# Antibody variants against a Clostridium helix-turn-helix regulator

The target is a helix-turn-helix transcriptional regulator from Clostridium, or possibly one domain of it. The site spans several helices and nearby loops, a largely polar surface carrying both positive and negative charges.

Target sequence: MVEFEYMIERGIHMTSVLGENIKKIRLERNFTIQQLSELANVGKATISQIENGNRRSLRSETVEKIACALNVTTDDLFSSKTDKEYIVSDLLETIDFILQDDEIAIDNIALNQNEKAQFRFAVELAIATIRNNRK

Starting antibody Fv: VH: QVQLVQSGAEVKKPGASVKVSCKGSGYTFTDYFIHWVRQAPGQRLEWIGEIDFQSGGTKYNQKFKGRVTLTVDISASTAYMELSSLRSEDTAVYYCARMDVGDPSENGWIWGQGTLVTVSS VL: DVVMTQSPLSLPVTPGEPASISCRSSQSLLESSQEDELNWYLQKPGQSPQLLIYGVDLRDQGVPDRFSGSGSGTDFTLKISRVEAEDVGVYYCMQEGRDSSTFGQGTKVEIK

Here is the predicted structure of the unmutated complex.
Amino acid sequence: MVEFEYMIERGIHMTSVLGENIKKIRLERNFTIQQLSELANVGKATISQIENGNRRSLRSETVEKIACALNVTTDDLFSSKTDKEYIVSDLLETIDFILQDDEIAIDNIALNQNEKAQFRFAVELAIATIRNNRK
Amino acid sequence: QVQLVQSGAEVKKPGASVKVSCKGSGYTFTDYFIHWVRQAPGQRLEWIGEIDFQSGGTKYNQKFKGRVTLTVDISASTAYMELSSLRSEDTAVYYCARMDVGDPSENGWIWGQGTLVTVSS
Amino acid sequence: DVVMTQSPLSLPVTPGEPASISCRSSQSLLESSQEDELNWYLQKPGQSPQLLIYGVDLRDQGVPDRFSGSGSGTDFTLKISRVEAEDVGVYYCMQEGRDSSTFGQGTKVEIK
């Protein structure tokens, strides 16, 4: 196994939802740990330890300061990506739900009923192909 | 593994400057800090300052502000501490220490071997 | 500046007996870093410091479980449940603050 992959797996295994979200949002804001530390008034060792999984929880006041510095809510820091992503249980039902939206568009032009029918038919063909290959 | 190797011992006269180097080797995360700490003979550890290795941003113990300059050479993986206007009280072992931010295997500072700086007439 | 004060400064010990070292900060560490970022180091003669405890009570990899840390705010303690000959040296507490780091005076542990 490649040494780099081992390092990544150890990091992922040790992290928490709180730490993962802080790191993700910090990087989206292009903040270094030092910059977040100064903006949030939180020690950089604390931020490093929560992000790397050596610490799995923080005091509520600390979480609030970090959330404020990142311009998010504390709930955002505890939310998993899977909690915010809807779970697809049936692909065709999901497509039908999406196509009910009158504002659904391609290239900023709302789909008309004929175009919705064309898209649905193409999806049905793809599904039929998948089902047939499973035999 | 990360190692920090410091430059060799120095003997200086009062009023001179000294520049100590601290070279890192091994696998490196992108974000880390280099701290500088000194220890006079028989005395406690004393924090001098820190430098963010990527940005070059510094923080100094106010006791040394104005006499100490921390710099980095990213391409050489080397940090430097320059202390000016040396006095006999500056005789000490000078350590660099590295804090890797976001490294799950690193929990405290990784220390260099120390550099003895002797200030005498 | 946060001042760290250790007690005692000298601690003669008998092997096999417990030992306890106190570290007190001049202000709550929650003010300097928002969390209790308090480390304990052992410096053996002629060596660089080595980490024992970080984050008040978390043992570094390879540190024996006879070492434990506790405390919060301003008052912190390192305990050695059964001192061994290899435990001699100077113990330092250190606060790792947002703007600066500060060491205690050190506690010299030696066999009496």
């Amino acid at each position: 196994m490649v040494e780099f992959e081992y390092m990544i797996e150890r990091g992922i295994h040790m992290t928490s939802v709180l730490g993962e979200n802080i790191k993700k949002i910090r990087l989206e804001r292009n903040f270094t740990i030092q910059q977040l530390s100064e903006l949030a008034n939180v020690g950089k060792a604390t931020i490093s330890q929560i992000e790397n999984g050596n610490r799995r929880s923080l005091r509520s006041e600390t979480v609030e300061k970090i959330a404020c510095a990142l311009n998010v809510t504390t709930d955002d820091l505890f939310s998993s990506k899977t909690d915010k992503e809807y779970i697809v249980s049936d692909l065709l039902e999901t497509i039908d739900f999406i196509l009910q939206d009158d504002e659904i568009a391609i290239d900023n032009i709302a789909l008309n009923q004929n175009e919705k029918a064309q898209f649905r038919f193409a999806v049905e063909l793809a599904i039929a192909t998948i089902r047939n290959n499973r035999k | 593994q990360v190692q920090l190797v410091q430059s060799g011992a120095e003997v200086k006269k009062p009023g001179a400057s000294v520049k100590v180097s601290c070279k890192g080797s091994g696998y490196t995360f992108t974000d880390y800090f280099i701290h500088w700490v000194r220890q006079a003979p028989g005395q406690r550890l004393e924090w001098i300052g820190e430098i963010d290795f990527q940005s070059g941003g510094t923080k100094y113990n106010q006791k040394f502000k104005g006499r100490v300059t921390l710099t980095v050479d990213i391409s050489a993986s080397t940090a430097y501490m320059e202390l000016s206007s040396l006095r006999s009280e500056d005789t000490a072992v000078y350590y660099c220490a590295r804090m890797d931010v976001g490294d799950p295997s690193e929990n405290g500072w990784i220390w260099g071997q120390g550099t003895l700086v002797t200030v005498s007439s | 500046d946060v001042v760290m004060t250790q007690s005692p400064l000298s601690l003669p010990v008998t092997p096999g007996e417990p030992a306890s070292i106190s570290c007190r900060s001049s202000q709550s560490l929650l003010e300097s870093s928002q969390e209790d970022e308090l480390n304990w180091y052992l410096q053996k003669p002629g060596q660089s410091p080595q980490l024992l405890i970080y984050g008040v009570d978390l043992r570094d990899q390879g540190v024996p479980d006879r070492f434990s840390g506790s405390g919060s705010g301003t008052d912190f303690t390192l305990k050695i449940s059964r001192v061994e000959a290899e435990d001699v040296g100077v113990y330092y507490c250190m606060q790792e603050g947002r703007d600066s780091s500060t060491f205690g005076q050190g506690t010299k542990v030696e066999i009496k």

All structures and binding effects described here come from computation, and none from experiment. Antibody residues carry H: for the heavy chain or L: for the light chain, while target residues have no prefix. Numbering runs sequentially along each chain. Each mutant is built on, and compared with, the best design so far, called the template.

1. What happens if we change H:Glu50 to Tyr, in CDR-H2, where the glutamate forms a salt bridge with Lys44? The modelled interaction gets weaker, and the starting design remains the template. The mutant cannot be placed reliably on the target, so its contacts are unknown, but a neutral tyrosine presumably makes a poor substitute for a charged partner to the lysine.

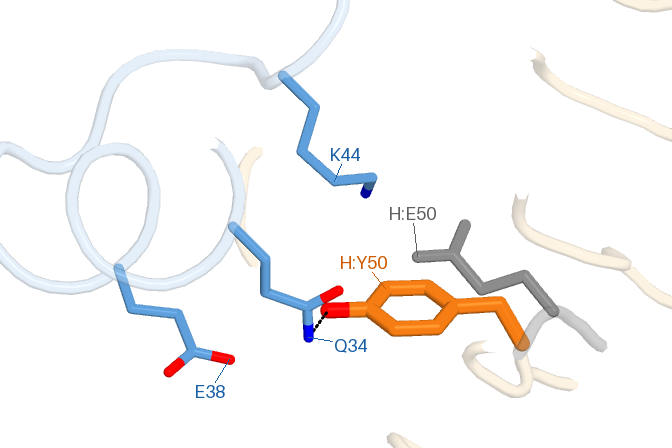
H:Glu50 to Tyr, with the old side chain in gray, the new one in orange, and the target's Gln34, Glu38 and Lys44 in blue. Only one of the repeated predictions is pictured each time, with dashes for its possible hydrogen bonds; the text follows the consensus of the predictions, so the two can differ.

2. In CDR-L3, L:Arg98 lies against Asn41 and hydrogen bonds to it, so what should we expect from L:Arg98 to Leu? The mutation is predicted to stabilize the complex, and this mutant becomes the template. Leucine gives up the hydrogen bond but rests against both Asn41 and Val42. A close hydrocarbon contact with this target loop may be worth more than the bond it replaces.

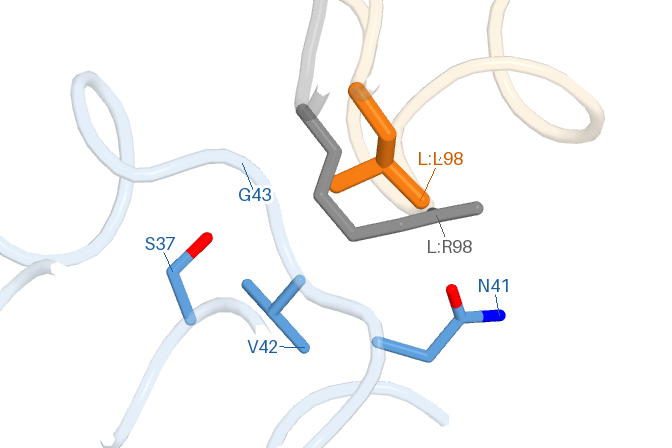
L:Arg98 to Leu beside the target's Ser37, Asn41, Val42 and Gly43.

3. How about L:Glu35 to Tyr, in CDR-L1? The glutamate sits among Thr46, Leu58, Arg59 and Thr62, pairs with the charge of Arg55, and hydrogen bonds to Thr62 and the Arg59 backbone. By the model, this mutant is less likely to bind, and we keep the template. No dependable structure emerges, so we can only infer that a bulky, neutral ring cannot reproduce the carboxylate's network.

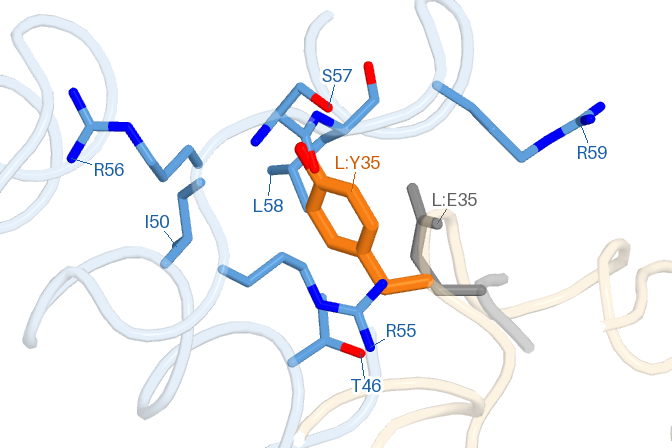
L:Glu35 to Tyr, laid onto the earlier design's pose, near Thr46, Arg55, Leu58 and Arg59.

4. What if we combine H:Phe33 to Leu with L:Tyr54 to Asn? The phenylalanine, in CDR-H1, leans on Gln34 and Lys44, and the framework tyrosine lies against Gln49 and Asn54. The pair is computed to be unfavorable and is set aside. The mutant's position on the target is uncertain. Replacing broad aromatic rings with smaller side chains plausibly costs contact surface, though we cannot tell which mutation is responsible.

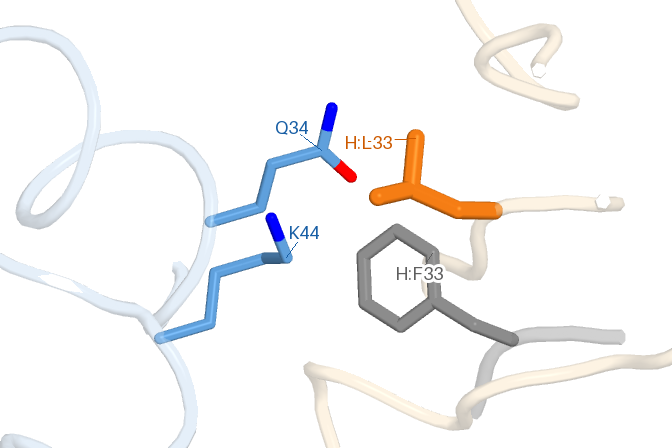
H:Phe33 to Leu with the target's Gln34 and Lys44.

5. What does L:Leu98 to His do, given that the leucine rests against Asn41 and Val42? It is predicted to destabilize the complex, so leucine stays. There is no trustworthy pose to explain why. One possibility is that a rigid, polar ring fits this loop less comfortably than an aliphatic chain.

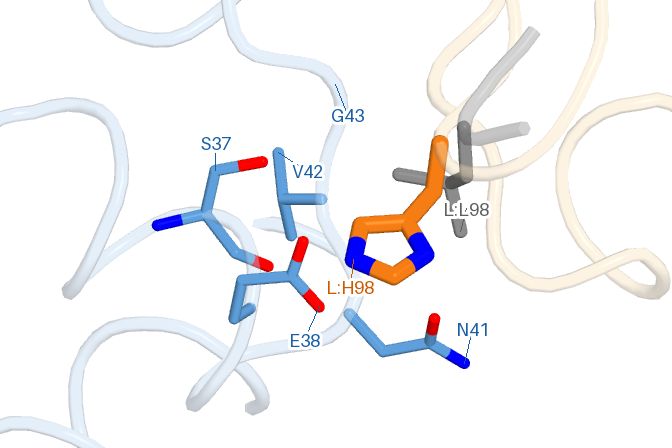
L:Leu98 to His near Ser37, Glu38, Asn41, Val42 and Gly43.

6. Suppose we change H:Asp31 to Glu and L:Gln34 to Gly together: which way does it go? The CDR-H1 aspartate only grazes Thr32 and Ile33, while the CDR-L1 glutamine touches Lys65 and hydrogen bonds through its backbone to Thr62. The modelled interaction gets much stronger, and both mutations enter the template. H:Glu31 settles against Thr32 and Ile33 and hydrogen bonds to the backbone of Ile33 and Gln34. L:Gly34 keeps the bond to Thr62 but leaves Lys65. Elsewhere, H:Val101 gains contact with Lys44, and L:Glu37 picks up a hydrogen bond to Gln49 and a salt bridge with Arg55. Glutamate's extra methylene probably supplies reach, and glycine may let its loop relax, but neither mutation is tested alone.

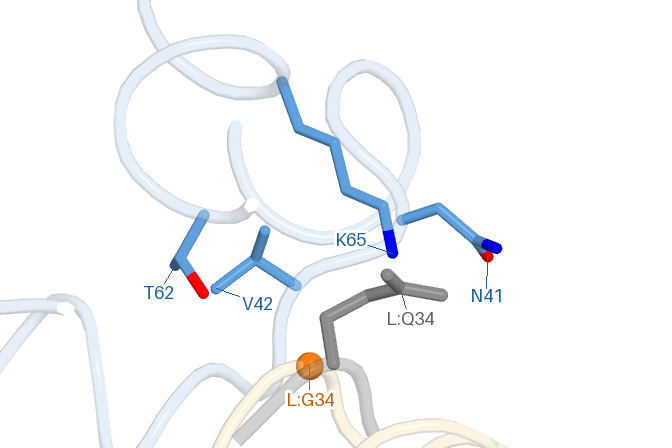
L:Gln34 to Gly among the target's Asn41, Val42, Thr62 and Lys65.

7. In CDR-L2, L:Gly55 just brushes Arg55, so what comes of L:Gly55 to Gln? The change is computed to be unfavorable, and glycine is retained. The glutamine does hydrogen bond to Thr46 and Gln49, and it lies against Gln49 and Arg55. However, L:Glu37 loses its packing against Ala45 and Thr46 and its hydrogen bond to Gln49, now touching Gly43. The new side chain seems to compete with a neighbor for the same partners.

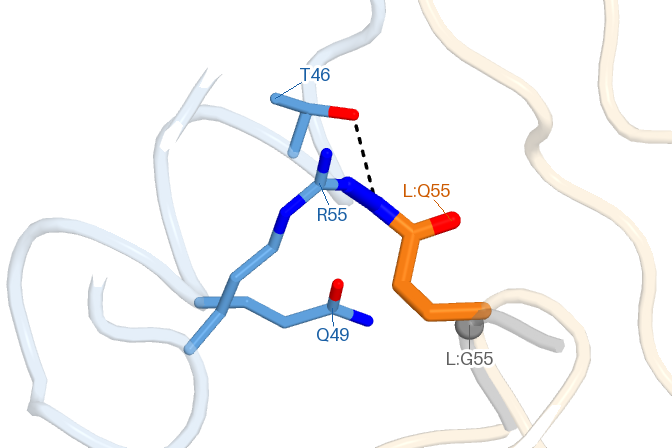
L:Gly55 to Gln with Thr46, Gln49 and Arg55.

8. How does the design respond to H:Phe33 to Trp together with L:Glu37 to Leu? The phenylalanine contacts Gln34 and Lys44. The CDR-L1 glutamate lies against Ala45 and Thr46, hydrogen bonds to Gln49 and to the side chain and backbone of Thr46, and forms a salt bridge with Arg55. This mutant is far less likely to bind, by the model, and the template stands. Tryptophan keeps the same partners as phenylalanine, whereas leucine touches only Ala45. The lost polar network is the likelier cause, although the larger ring may contribute.

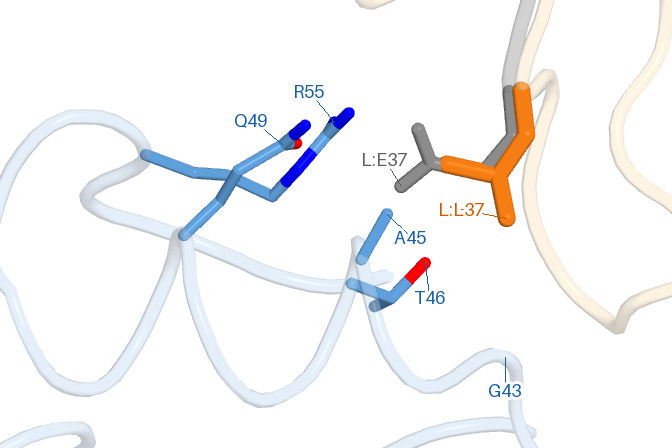
L:Glu37 to Leu near Gly43, Ala45, Thr46, Gln49 and Arg55.

9. What about L:Leu98 to Lys, which puts a positive charge where leucine meets Asn41 and Val42? The modelled interaction is essentially unchanged, and the template keeps leucine. Lysine runs along Asn41, Val42 and Gly43 and forms a salt bridge with Glu38, as H:Lys59 now does too. Meanwhile, L:Asp99 comes close to the like charge of Glu38, perhaps offsetting those gains. The lysine's hydrocarbon stem appears able to do leucine's job.

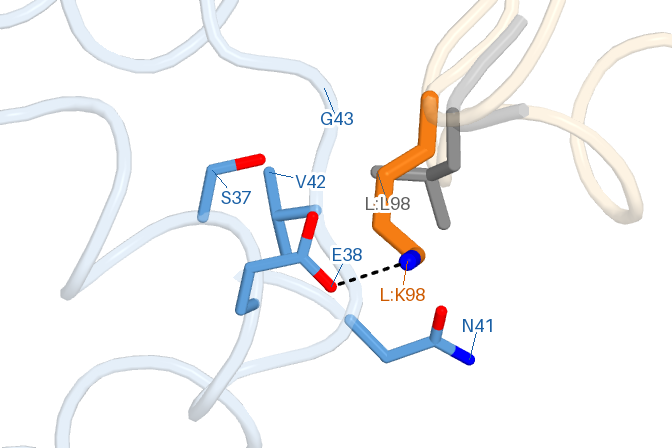
L:Leu98 to Lys, with the old binder laid onto the new pose, near Glu38, Asn41, Val42 and Gly43.

10. How does H:Glu50 to Tyr fare on the present template, where the glutamate still pairs with Lys44? Once again it is predicted to destabilize the complex and is not kept. This time we can see the tyrosine, which makes only glancing contact with Gln34 and Lys44. A salt bridge between L:Asp36 and Arg59 also disappears. The same result in two backgrounds suggests that Lys44 is best met by a negative charge.

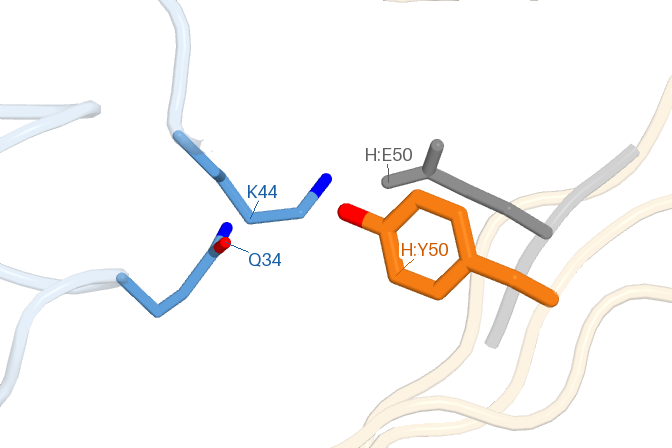
H:Glu50 to Tyr beside the target's Gln34 and Lys44.

11. What follows from pairing H:Pro104 to Glu with L:Glu35 to Tyr? The CDR-H3 proline rests on Asn52, and its backbone hydrogen bonds to Asn54. L:Glu35 holds its network around Thr46, Leu58 and Thr62, here with salt bridges to both Arg55 and Arg59. The combination is computed to be strongly unfavorable, leaving the template as it is. H:Glu104 finds no lasting partner, and L:Tyr35 merely lies against the arginines. H:Asp103 gains a salt bridge with Lys23 and H:Ser105 a hydrogen bond to Ser48, but H:Gly102 loses its bond to Ser48 and H:Glu31 loses part of its hold. Removing proline may loosen CDR-H3 on top of the light chain's loss, though we cannot separate the effects.

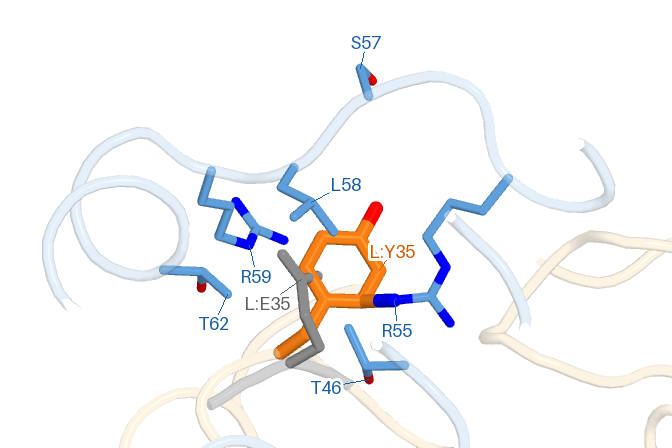
L:Glu35 to Tyr among Thr46, Arg55, Ser57, Leu58, Arg59 and Thr62.

12. In CDR-L1, L:Leu30 leans on Arg59, so what would you predict for L:Leu30 to Trp? By the model, the mutant is more likely to bind, and it becomes the template. Tryptophan contacts the same arginine, while the salt bridge from L:Asp36 to Arg59 is lost, so the contacts alone do not explain the gain. A broad indole ring may offer arginine a better surface, possibly through a cation–π interaction.

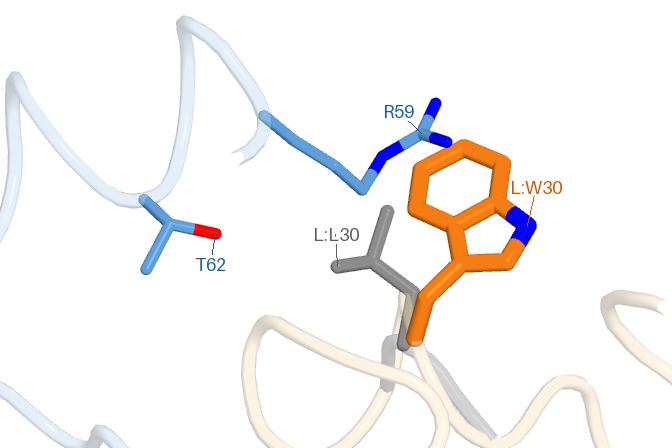
L:Leu30 to Trp with Arg59 and Thr62.

13. What if we now change L:Trp30 to Leu and L:Glu35 to Tyr? Both old residues touch Arg59, and the glutamate also engages Thr46, Arg55, Leu58 and Thr62. The modelled interaction gets much weaker, and neither mutation is carried forward. Leucine still meets Arg59, but tyrosine only rests against Thr46 and Arg55. New polar contacts from L:Tyr54 to Asn54, and from L:Gly55 and L:Asp57 to Arg55, come with losses at H:Glu31, H:Met99 and H:Val101. Judging from the earlier single mutants, both changes probably contribute.

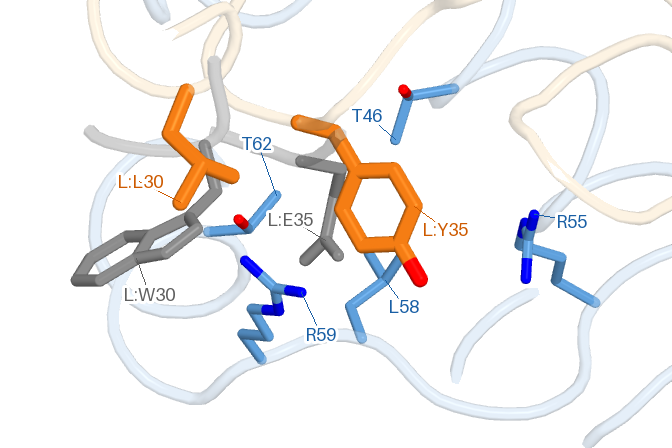
L:Glu35 to Tyr and L:Trp30 to Leu near Thr46, Arg55, Leu58, Arg59 and Thr62.

14. What happens with L:Glu35 to Asp, which keeps the charge on a shorter side chain? The glutamate reaches Arg55 for a salt bridge, and Thr62 and the Arg59 backbone for hydrogen bonds. The mutation is predicted to destabilize the complex, so glutamate stays. Aspartate touches only Thr46. L:Glu37 also loses its salt bridge with Arg55 and H:Pro104 its bond to Asn54, although L:Tyr54 and L:Leu58 gain contacts with Asn54. Charge alone seems insufficient without the length to deliver it.

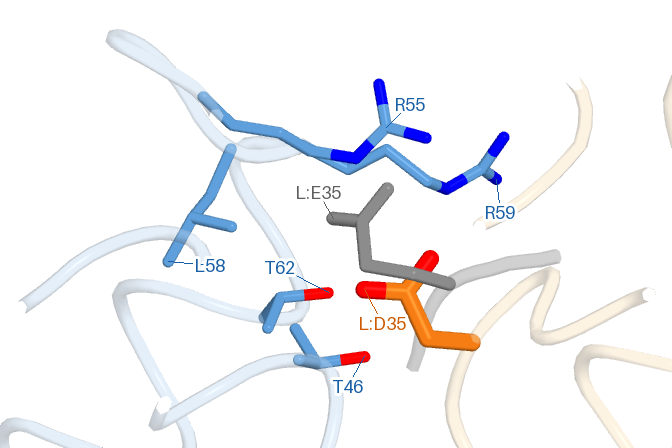
L:Glu35 to Asp among Thr46, Arg55, Leu58, Arg59 and Thr62.

The best design overall is mutant 12, which carries H:Asp31 to Glu, L:Leu30 to Trp, L:Gln34 to Gly and L:Arg98 to Leu. By the model, it is far more likely to bind than the starting design, and its interface is predicted with confidence.

Final sequence: VH: QVQLVQSGAEVKKPGASVKVSCKGSGYTFTEYFIHWVRQAPGQRLEWIGEIDFQSGGTKYNQKFKGRVTLTVDISASTAYMELSSLRSEDTAVYYCARMDVGDPSENGWIWGQGTLVTVSS VL: DVVMTQSPLSLPVTPGEPASISCRSSQSLWESSGEDELNWYLQKPGQSPQLLIYGVDLRDQGVPDRFSGSGSGTDFTLKISRVEAEDVGVYYCMQEGLDSSTFGQGTKVEIK

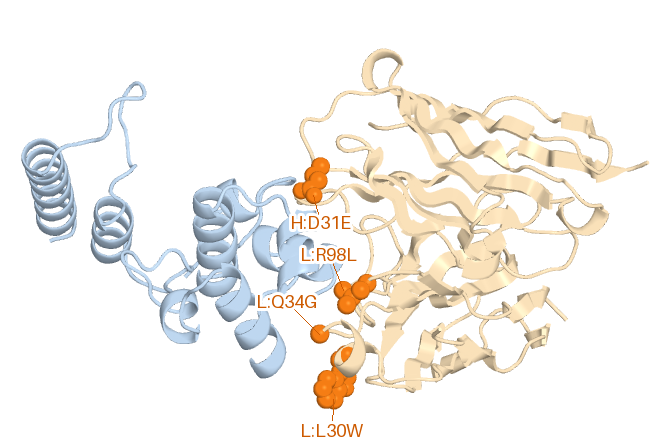
The whole final complex, with the target in pale blue, the binder in pale orange, and side chains that differ from the start as orange spheres.

What, then, does this target want from a binder? The predictions favor well-placed glutamates: L:Glu35 reaching Arg55, Thr62 and the Arg59 backbone, and H:Glu50 facing Lys44. With less certainty, since they change only in paired mutations, they also favor L:Glu37 against Thr46, Gln49 and Arg55, and H:Glu31 at the backbone of Ile33 and Gln34, accompanied by L:Gly34.

Around these polar anchors, the predictions favor a large aromatic, L:Trp30, on Arg59, and an aliphatic stretch, L:Leu98 or L:Lys98, along Asn41 and Val42. H:Phe33, L:Tyr54 and H:Pro104 supply packing that seems worth preserving. The changes to avoid, by the model, are replacing the anchoring acids with neutral side chains, shortening L:Glu35, exchanging L:Leu98 for histidine or arginine, and enlarging L:Gly55 to glutamine, whose new hydrogen bonds appear to come at a neighbor's expense.